# Nanobody designs against a Bosea lathyri nuclease homologue

Target, a nuclease homologue from Bosea lathyri: MVRLDGVEGPGASDVCLDETGAKWACGLQARAALHNLLAGSTLYCKPRQSLGPDQYTSRCVLGSVGGSNWTDRDLAFLLVELGWARPTGTMIERLAPYARAAQQGKLGLWRGDWSIAPPARVN

Starting nanobody, numbered sequentially along the chain: QVQLVETGGGLVQPGGSLRLSCTASGFSFSLYSTTWYRQAPGKQRELVAVILLLTGVTNYTDSVRGRFTISRDNTKNMVYLQMNSLKPEDTAVYYCNVWDSDSWGQGTQVTVSS

Computed backbone of the complex, before any changes:
């Protein structure tokens, strides 16, 4: 189980509200966007922080086999630019220009200003 | 290993225009989002413009919106900042950068004065 360090996004089963308040399957679409980013690329990840038992954050990059570190593309940055993730913690300041641009462009979850519908309450 | 060179600055009268260029060695702008920053004497460096890698979406700080345009030419491996309707408050050293890189070039001086 891998979580990206310094960003957050919808869970696979999450539903969002668009600008009109209509529901859309934002979790599934974010997963599809991730799948498209991974197509034709090699993904490799390094663990960064433990979040508790059996949970770690990771930094993941897309690159060619044997490629240079400087040509590798950071997955978290790509997801933020597309509006499928937003920065958390120390990454807020670092990614602010890119997150702000994605928000202004109404990309991904920003089409509804990051409105994730609450799950149905159960006892 | 990221090396960035800013060019195109100079002295210009208010209302004039300049086009700044950012060139890179050791990488391609087709792989990274790019930003322009500026720093006036005695002030902190501030964001001016950004262009996103995958969508080409742009954003600008409010003081330059409508006057400045960031663009990218992948065939020349260059990023530009077109600056129109220049004002004395635009006087600063301008820097380009790629994502959250710690490597900064020397910048290019823009001076707007009568």
């Amino acid at each position: 189980m891998v979580r990206l360090d310094g960003v957050e996004g919808p869970g696979a089963s999450d539903v969002c509200l668009d600008e009109t308040g209509a529901k859309w399957a934002c979790g599934l679409q974010a997963r599809a966007a991730l799948h498209n980013l991974l197509a034709g690329s090699t993904l490799y990840c390094k663990p960064r922080q433990s979040l508790g038992p059996d949970q770690y954050t990771s930094r993941c990059v897309l690159g060619s086999v044997g490629g240079s570190n400087w040509t590798d593309r950071d997955l978290a940055f790509l997801l933020v630019e597309l509006g499928w993730a937003r920065p958390t913690g120390t990454m807020i300041e670092r990614l602010a220009p890119y997150a702000r641009a994605a928000q202004q462009g109404k990309l991904g979850l920003w089409r509804g200003d990051w409105s994730i519908a609450p799950p149905a309450r159960v006892n | 290993q990221v090396q960035l060179v800013e060019t195109g600055g100079g002295l210009v009268q208010p209302g004039g225009s300049l086009r700044l260029s950012c060139t890179a060695s050791g990488f391609s702008f087709s792989l990274y989002s790019t930003t322009w920053y500026r720093q006036a004497p005695g002030k902190q460096r501030e964001l001016v413009a950004v262009i996103l890698l995958l969508t080409g979406v742009t954003n600008y700080t409010d003081s330059v919106r409508g006057r400045f345009t960031i663009s990218r030419d992948n065939t020349k491996n260059m990023v530009y900042l077109q600056m129109n309707s220049l004002k004395p408050e635009d006087t600063a050293v301008y820097y380009c950068n790629v994502w959250d890189s710690d490597s900064w070039g020397q910048g290019t001086q823009v001076t707007v004065s009568s």

All structures and binding effects described here are computed predictions, not laboratory measurements.

Design 1. L31I, in CDR1, improves predicted binding. The leucine rests against target loop residue T71, whereas the isoleucine only grazes target W70, T71 and R73. These light contacts do not explain the gain. This becomes the working design.

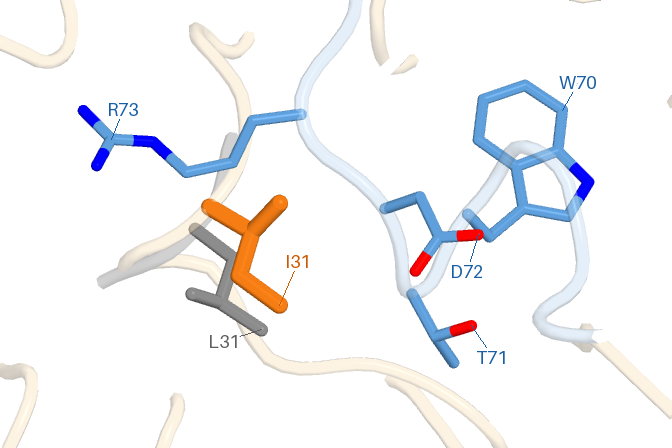
L31I beside target W70, T71, D72 and R73, with the old side chain in gray, the new one in orange and the target's residues in blue. Dashes in these pictures mark polar contacts in a single prediction; the text follows the consensus of the predictions, so the two can differ.

Design 2. S30D/D100N, in CDR1 and CDR3, is predicted to be helpful. Binder position 30, previously without a steady contact, now makes a backbone hydrogen bond to target R73. Binder N100 gives up the aspartate's salt bridge to target R94, but binder D102 takes it over, and binder W99 also engages that arginine. Neither change can be credited alone, and both enter the working design.

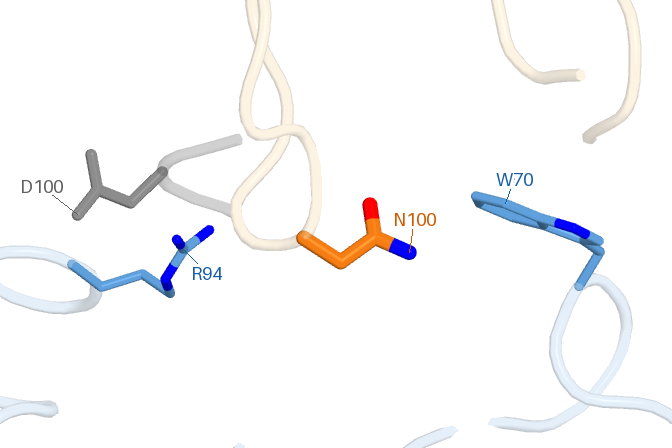
D100N with target W70 and R94, the old binder laid onto the new pose.

Design 3. With L53R, in CDR2, predicted binding is unchanged. A salt bridge to target E81 replaces the leucine's backbone hydrogen bond to the same residue, while binder S33 loses contact with target F77 and binder W99 no longer lies against target R94. The charge pair may simply offset these losses. The working design keeps leucine.

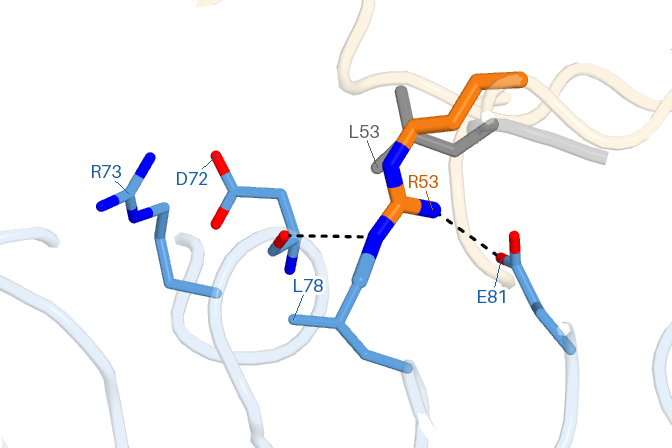
L53R with target D72, R73, L78 and E81.

Design 4. V50Y, in CDR2, greatly reduces predicted binding. The valine sits against Y98 on a target helix, and with tyrosine the complex cannot be modelled reliably. There is probably too little room for a ring here. Valine stays.

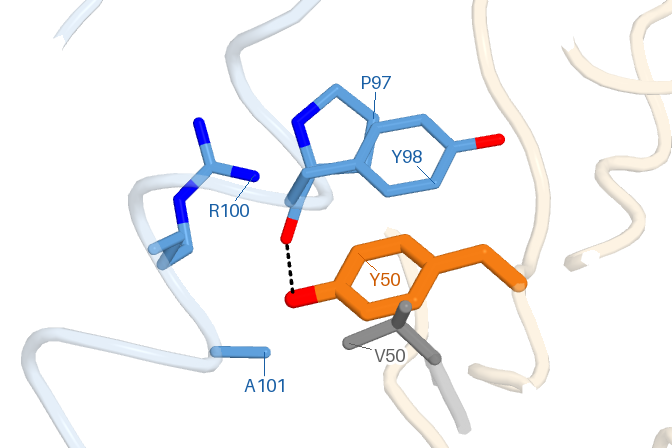
V50Y with target P97, Y98, R100 and A101.

Design 5. I31A is predicted to be harmless. Alanine touches target T71, as isoleucine does in the working design, so this contact seems to need little side chain. With nothing gained, isoleucine is retained.

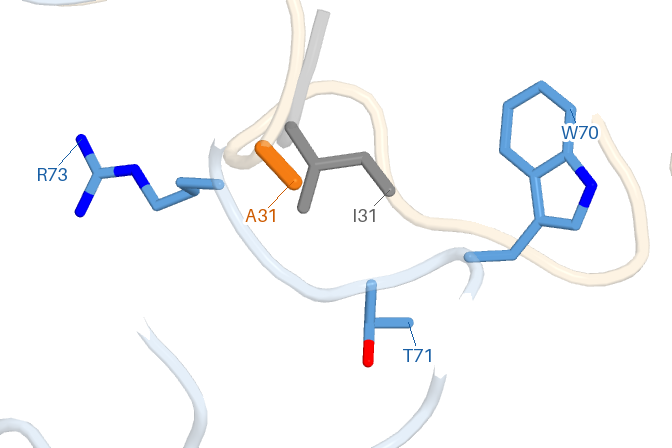
I31A with target W70, T71 and R73.

Design 6. For W99P, in CDR3, predicted binding is improved. Tryptophan spreads across target D74, F77, R94, L95 and Y98, with backbone hydrogen bonds to R94 and Y98. Proline keeps only the contacts with the F77 and Y98 rings and the bond to R94. A compact, nonpolar residue that stiffens the loop may suit this spot better than a broad one. The change joins the working design.

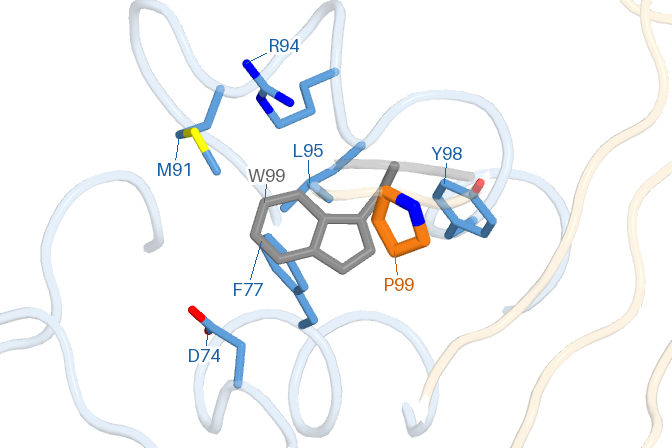
W99P with target D74, F77, M91, R94, L95 and Y98.

Design 7. V50W is predicted to be very harmful. Valine lies against target P97, Y98 and A101; tryptophan trades A101 for R100 and hydrogen-bonds to the P97 backbone. Around it, binder T35, L52 and N59 lose their contacts with target Y98, A102 and Q104, respectively. As with tyrosine, the bulk probably keeps the binder from settling against the helix. The change is dropped.

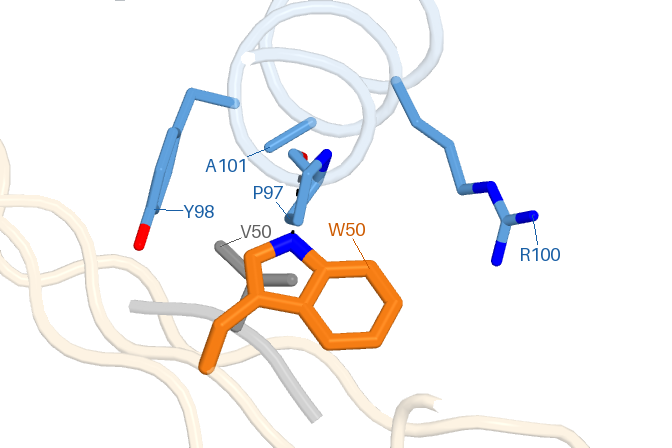
V50W with target P97, Y98, R100 and A101.

Design 8. L52I, in CDR2, sharply reduces predicted binding. Leucine fits among target E81, Y98, A101 and A102, and isoleucine no longer reaches A102. Binder L53 also loses its backbone bond to target E81, and binder N59 leaves target A101 and Q104. The two side chains are the same size, so branching nearer the backbone is the likely problem. Leucine stays.

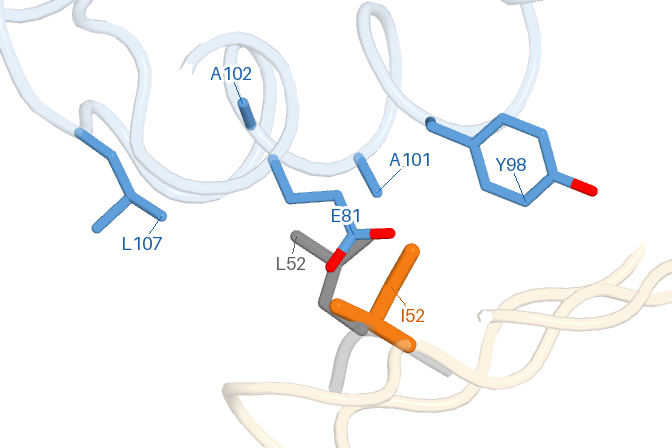
L52I with target E81, Y98, A101, A102 and L107.

Design 9. Predicted binding is greatly reduced by P99D. Aspartate still touches target F77 but no longer lies against Y98, and its backbone bond goes to Y98 instead of R94. The links from binder D30 to target R73 and from binder T35 to target P97 also disappear. A charge beside aromatic rings is probably costly, as is a looser loop. The working design keeps proline.

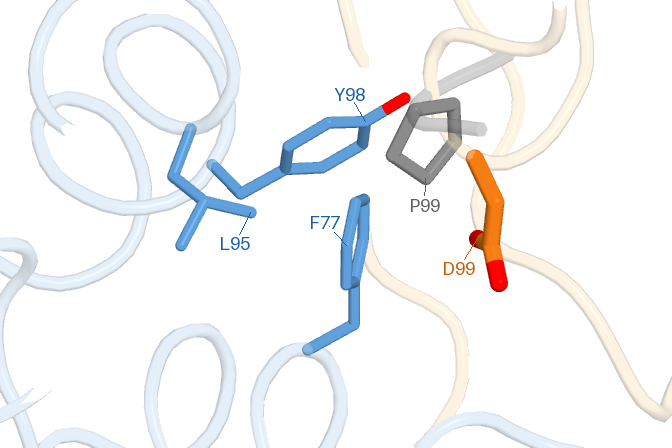
P99D with target F77, L95 and Y98.

Design 10. P99Y is predicted to be harmful. Tyrosine meets target F77 and Y98 as proline does, but lacks the backbone bond to R94. Binder D102 loses its salt bridge to that arginine, and binder T35 parts from target P97. Touching the rings appears insufficient without the loop shape that proline supports. The change is not kept.

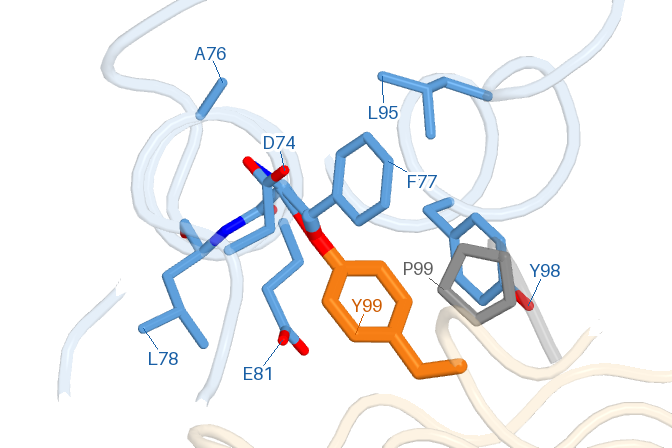
P99Y with target D74, A76, F77, L78, E81, L95 and Y98.

Design 11. N100G, in CDR3, reduces predicted binding. Asparagine leans on target W70, while glycine instead makes a backbone bond to target R94. Binder D30, L53 and P99 lose their backbone bonds to target R73, E81 and R94, respectively. Glycine's flexibility may let the whole binder shift. Asparagine stays.

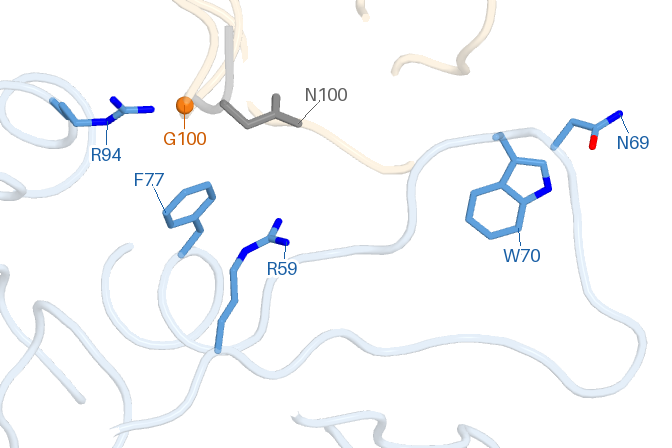
N100G with target R59, N69, W70, F77 and R94.

Design 12. With S33H/S101T, in CDR1 and CDR3, predicted binding is strongly reduced. Histidine keeps serine's hydrogen bond to target E81 and its contact with Y98, and extends to F77 and L78. However, binder L52 loses target A102 and binder N59 loses target Q104. Binder position 101 is only marginally in contact either way. Crowding by histidine is plausible, though the two changes are not separated. Neither is kept.

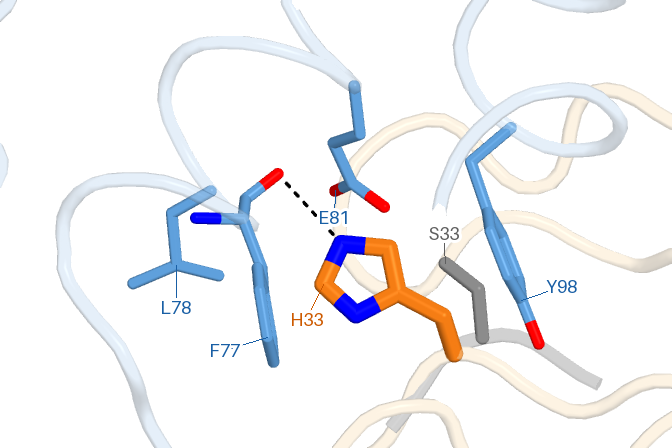
S33H with target F77, L78, E81 and Y98.

Design 13. N59Y, in CDR2, leaves predicted binding unchanged. Tyrosine preserves asparagine's contacts with target A101 and Q104 and adds R100. This position seems to have room for a ring without benefiting from it. The working design keeps asparagine.

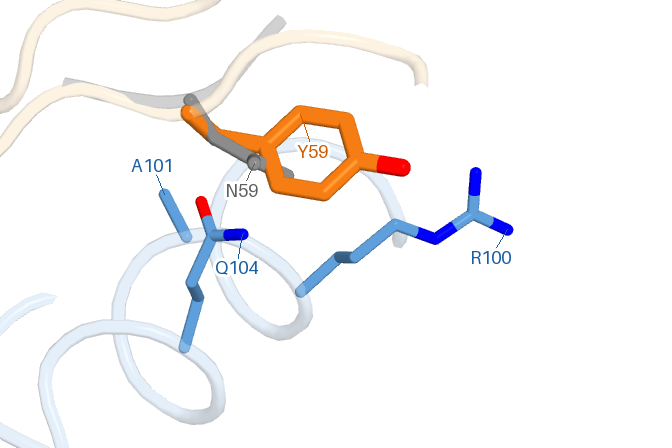
N59Y with target R100, A101 and Q104.

Design 14. L53P is predicted to be very harmful. Leucine touches target R73 and bonds through its backbone to E81. Proline, which has no backbone NH to donate, merely rests against E81. Binder D30, T35 and L54 also lose their links to target R73, P97 and L78, respectively. Arginine replaces the E81 bond with a salt bridge, while proline offers no substitute and may distort CDR2. Leucine stays.

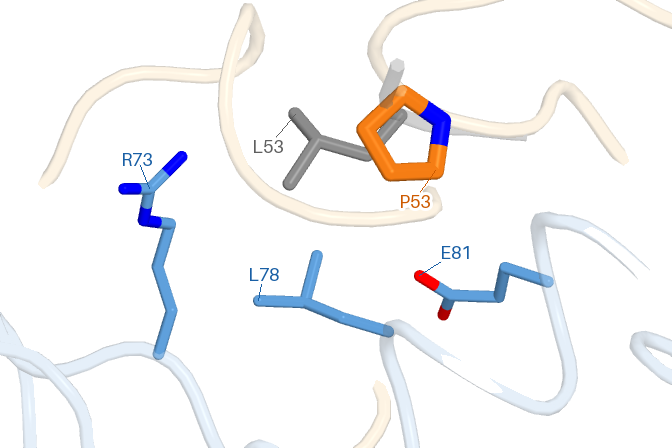
L53P with target R73, L78 and E81.

Design 15. Predicted binding is greatly reduced with L52F. No dependable binding arrangement emerges, so there are no new contacts to read. The space leucine fills among target E81, Y98, A101 and A102 is probably the wrong size or shape for a rigid ring. The change is dropped.

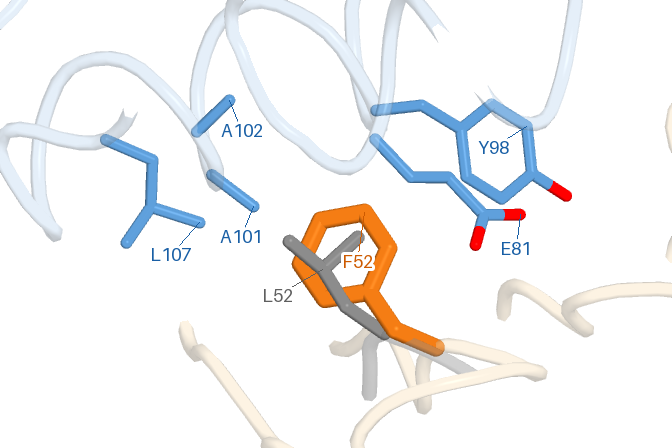
L52F with target E81, Y98, A101, A102 and L107.

Design 16. L52D is predicted to be very harmful. Again, the binder's placement is uncertain. Aspartate would put a negative charge into a largely nonpolar site beside target E81, which is also negative. Together with isoleucine and phenylalanine, this suggests that the site needs both leucine's shape and its hydrophobicity. The working design remains as it is.

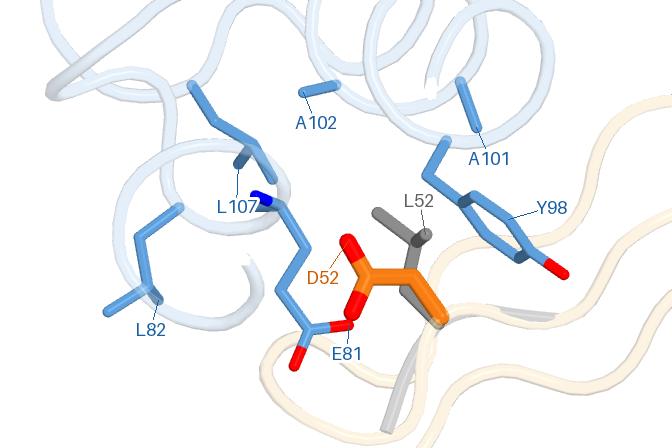
L52D with target E81, L82, Y98, A101, A102 and L107, the variant laid onto the earlier design's pose.

Design 17. L54I/P99N, in CDR2 and CDR3, reduces predicted binding. Isoleucine keeps leucine's contacts with target L78 and L82. Binder N99 no longer lies against target Y98, although it and binder N100 gain backbone bonds to that residue. The salt bridge from binder D102 to target R94 is lost, as is the contact of binder T35 with target P97. Losing proline would fit the other results at position 99, but a cost from L54I cannot be excluded. Neither change is kept.

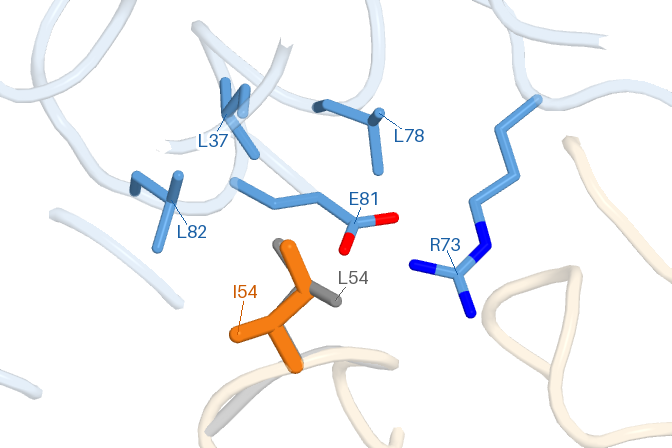
L54I with target L37, R73, L78, E81 and L82.

Design 18. G26A/N97Y, in CDR1 and CDR3, is predicted to be very harmful. Before and after, binder position 26 only brushes target W70, and binder position 97 only brushes target Y98. The losses lie elsewhere: binder D30, T35 and D102 lose their links to target R73, P97 and R94, respectively. Either change might reshape the loops, but the direct contacts do not explain the result. Both are dropped.

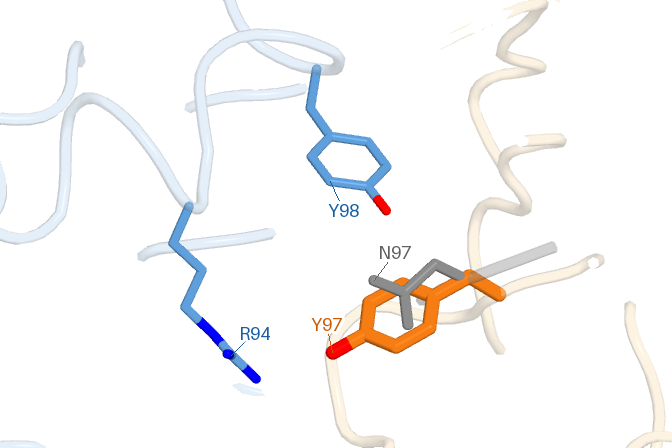
N97Y with target R94 and Y98.

Design 19. With Y32F, in CDR1, predicted binding is improved. In the working design, tyrosine lies against target W70 and hydrogen-bonds to the N69 backbone. Phenylalanine gives up that bond and touches both W70 and F77, while binder N100 gains contact with target N69. Removing the hydroxyl probably lets the ring settle between the target's aromatic side chains. The change is kept.

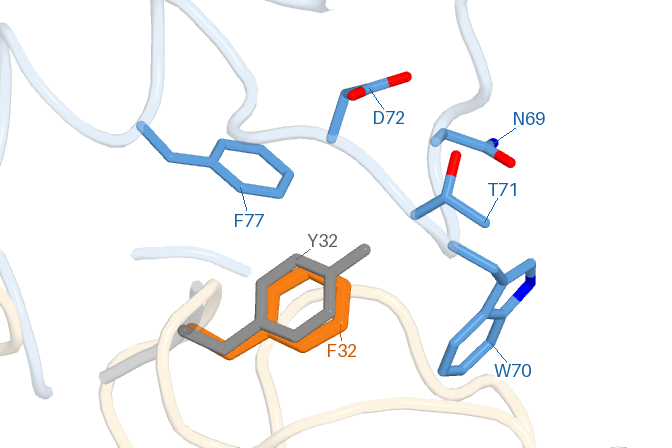
Y32F with target N69, W70, T71, D72 and F77.

The best design overall is design 19, which carries S30D/L31I/Y32F/W99P/D100N. Its predicted binding is greatly improved over the starting nanobody, and its interface is modelled with confidence.

Final sequence: QVQLVETGGGLVQPGGSLRLSCTASGFSFDIFSTTWYRQAPGKQRELVAVILLLTGVTNYTDSVRGRFTISRDNTKNMVYLQMNSLKPEDTAVYYCNVPNSDSWGQGTQVTVSS

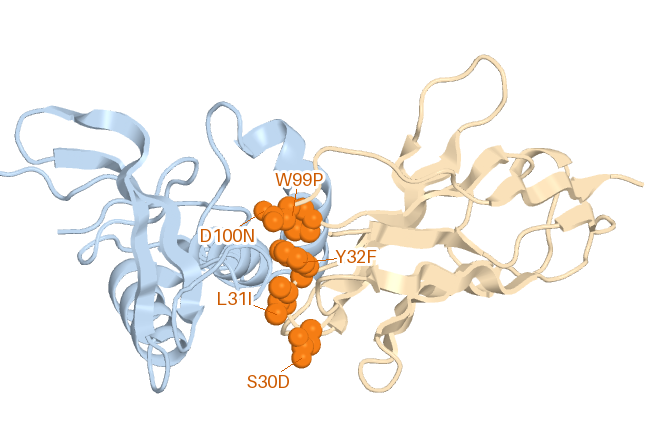
The whole final complex, with the target in pale blue, the binder in pale orange and the side chains that differ from the start as orange spheres.

Against this target, the predictions favor closely fitting nonpolar side chains around W70, F77 and the helix bearing Y98. On the binder, that means phenylalanine at 32 against target W70 and F77, proline at 99 against target F77 and Y98, a small residue such as valine at 50, and leucine at 52 among target E81, Y98, A101 and A102. Binder L54 covers target L78 and L82.

The favored polar contacts join target E81 to binder S33 and the backbone of L53 and L54, target R73 to the binder D30 backbone, and target R94 to binder D102 and the P99 backbone. Asparagine at binder position 100 reaches target N69 and W70. There is latitude elsewhere, with alanine at 31, arginine at 53 and tyrosine at 59 all predicted to be harmless.

The predictions disfavor large rings at binder position 50, any tested substitute for L52 or P99, proline at 53 and glycine at 100. S33H/S101T and G26A/N97Y are disfavored as pairs. An added contact or hydrogen bond is not expected to help if it displaces the contacts around it.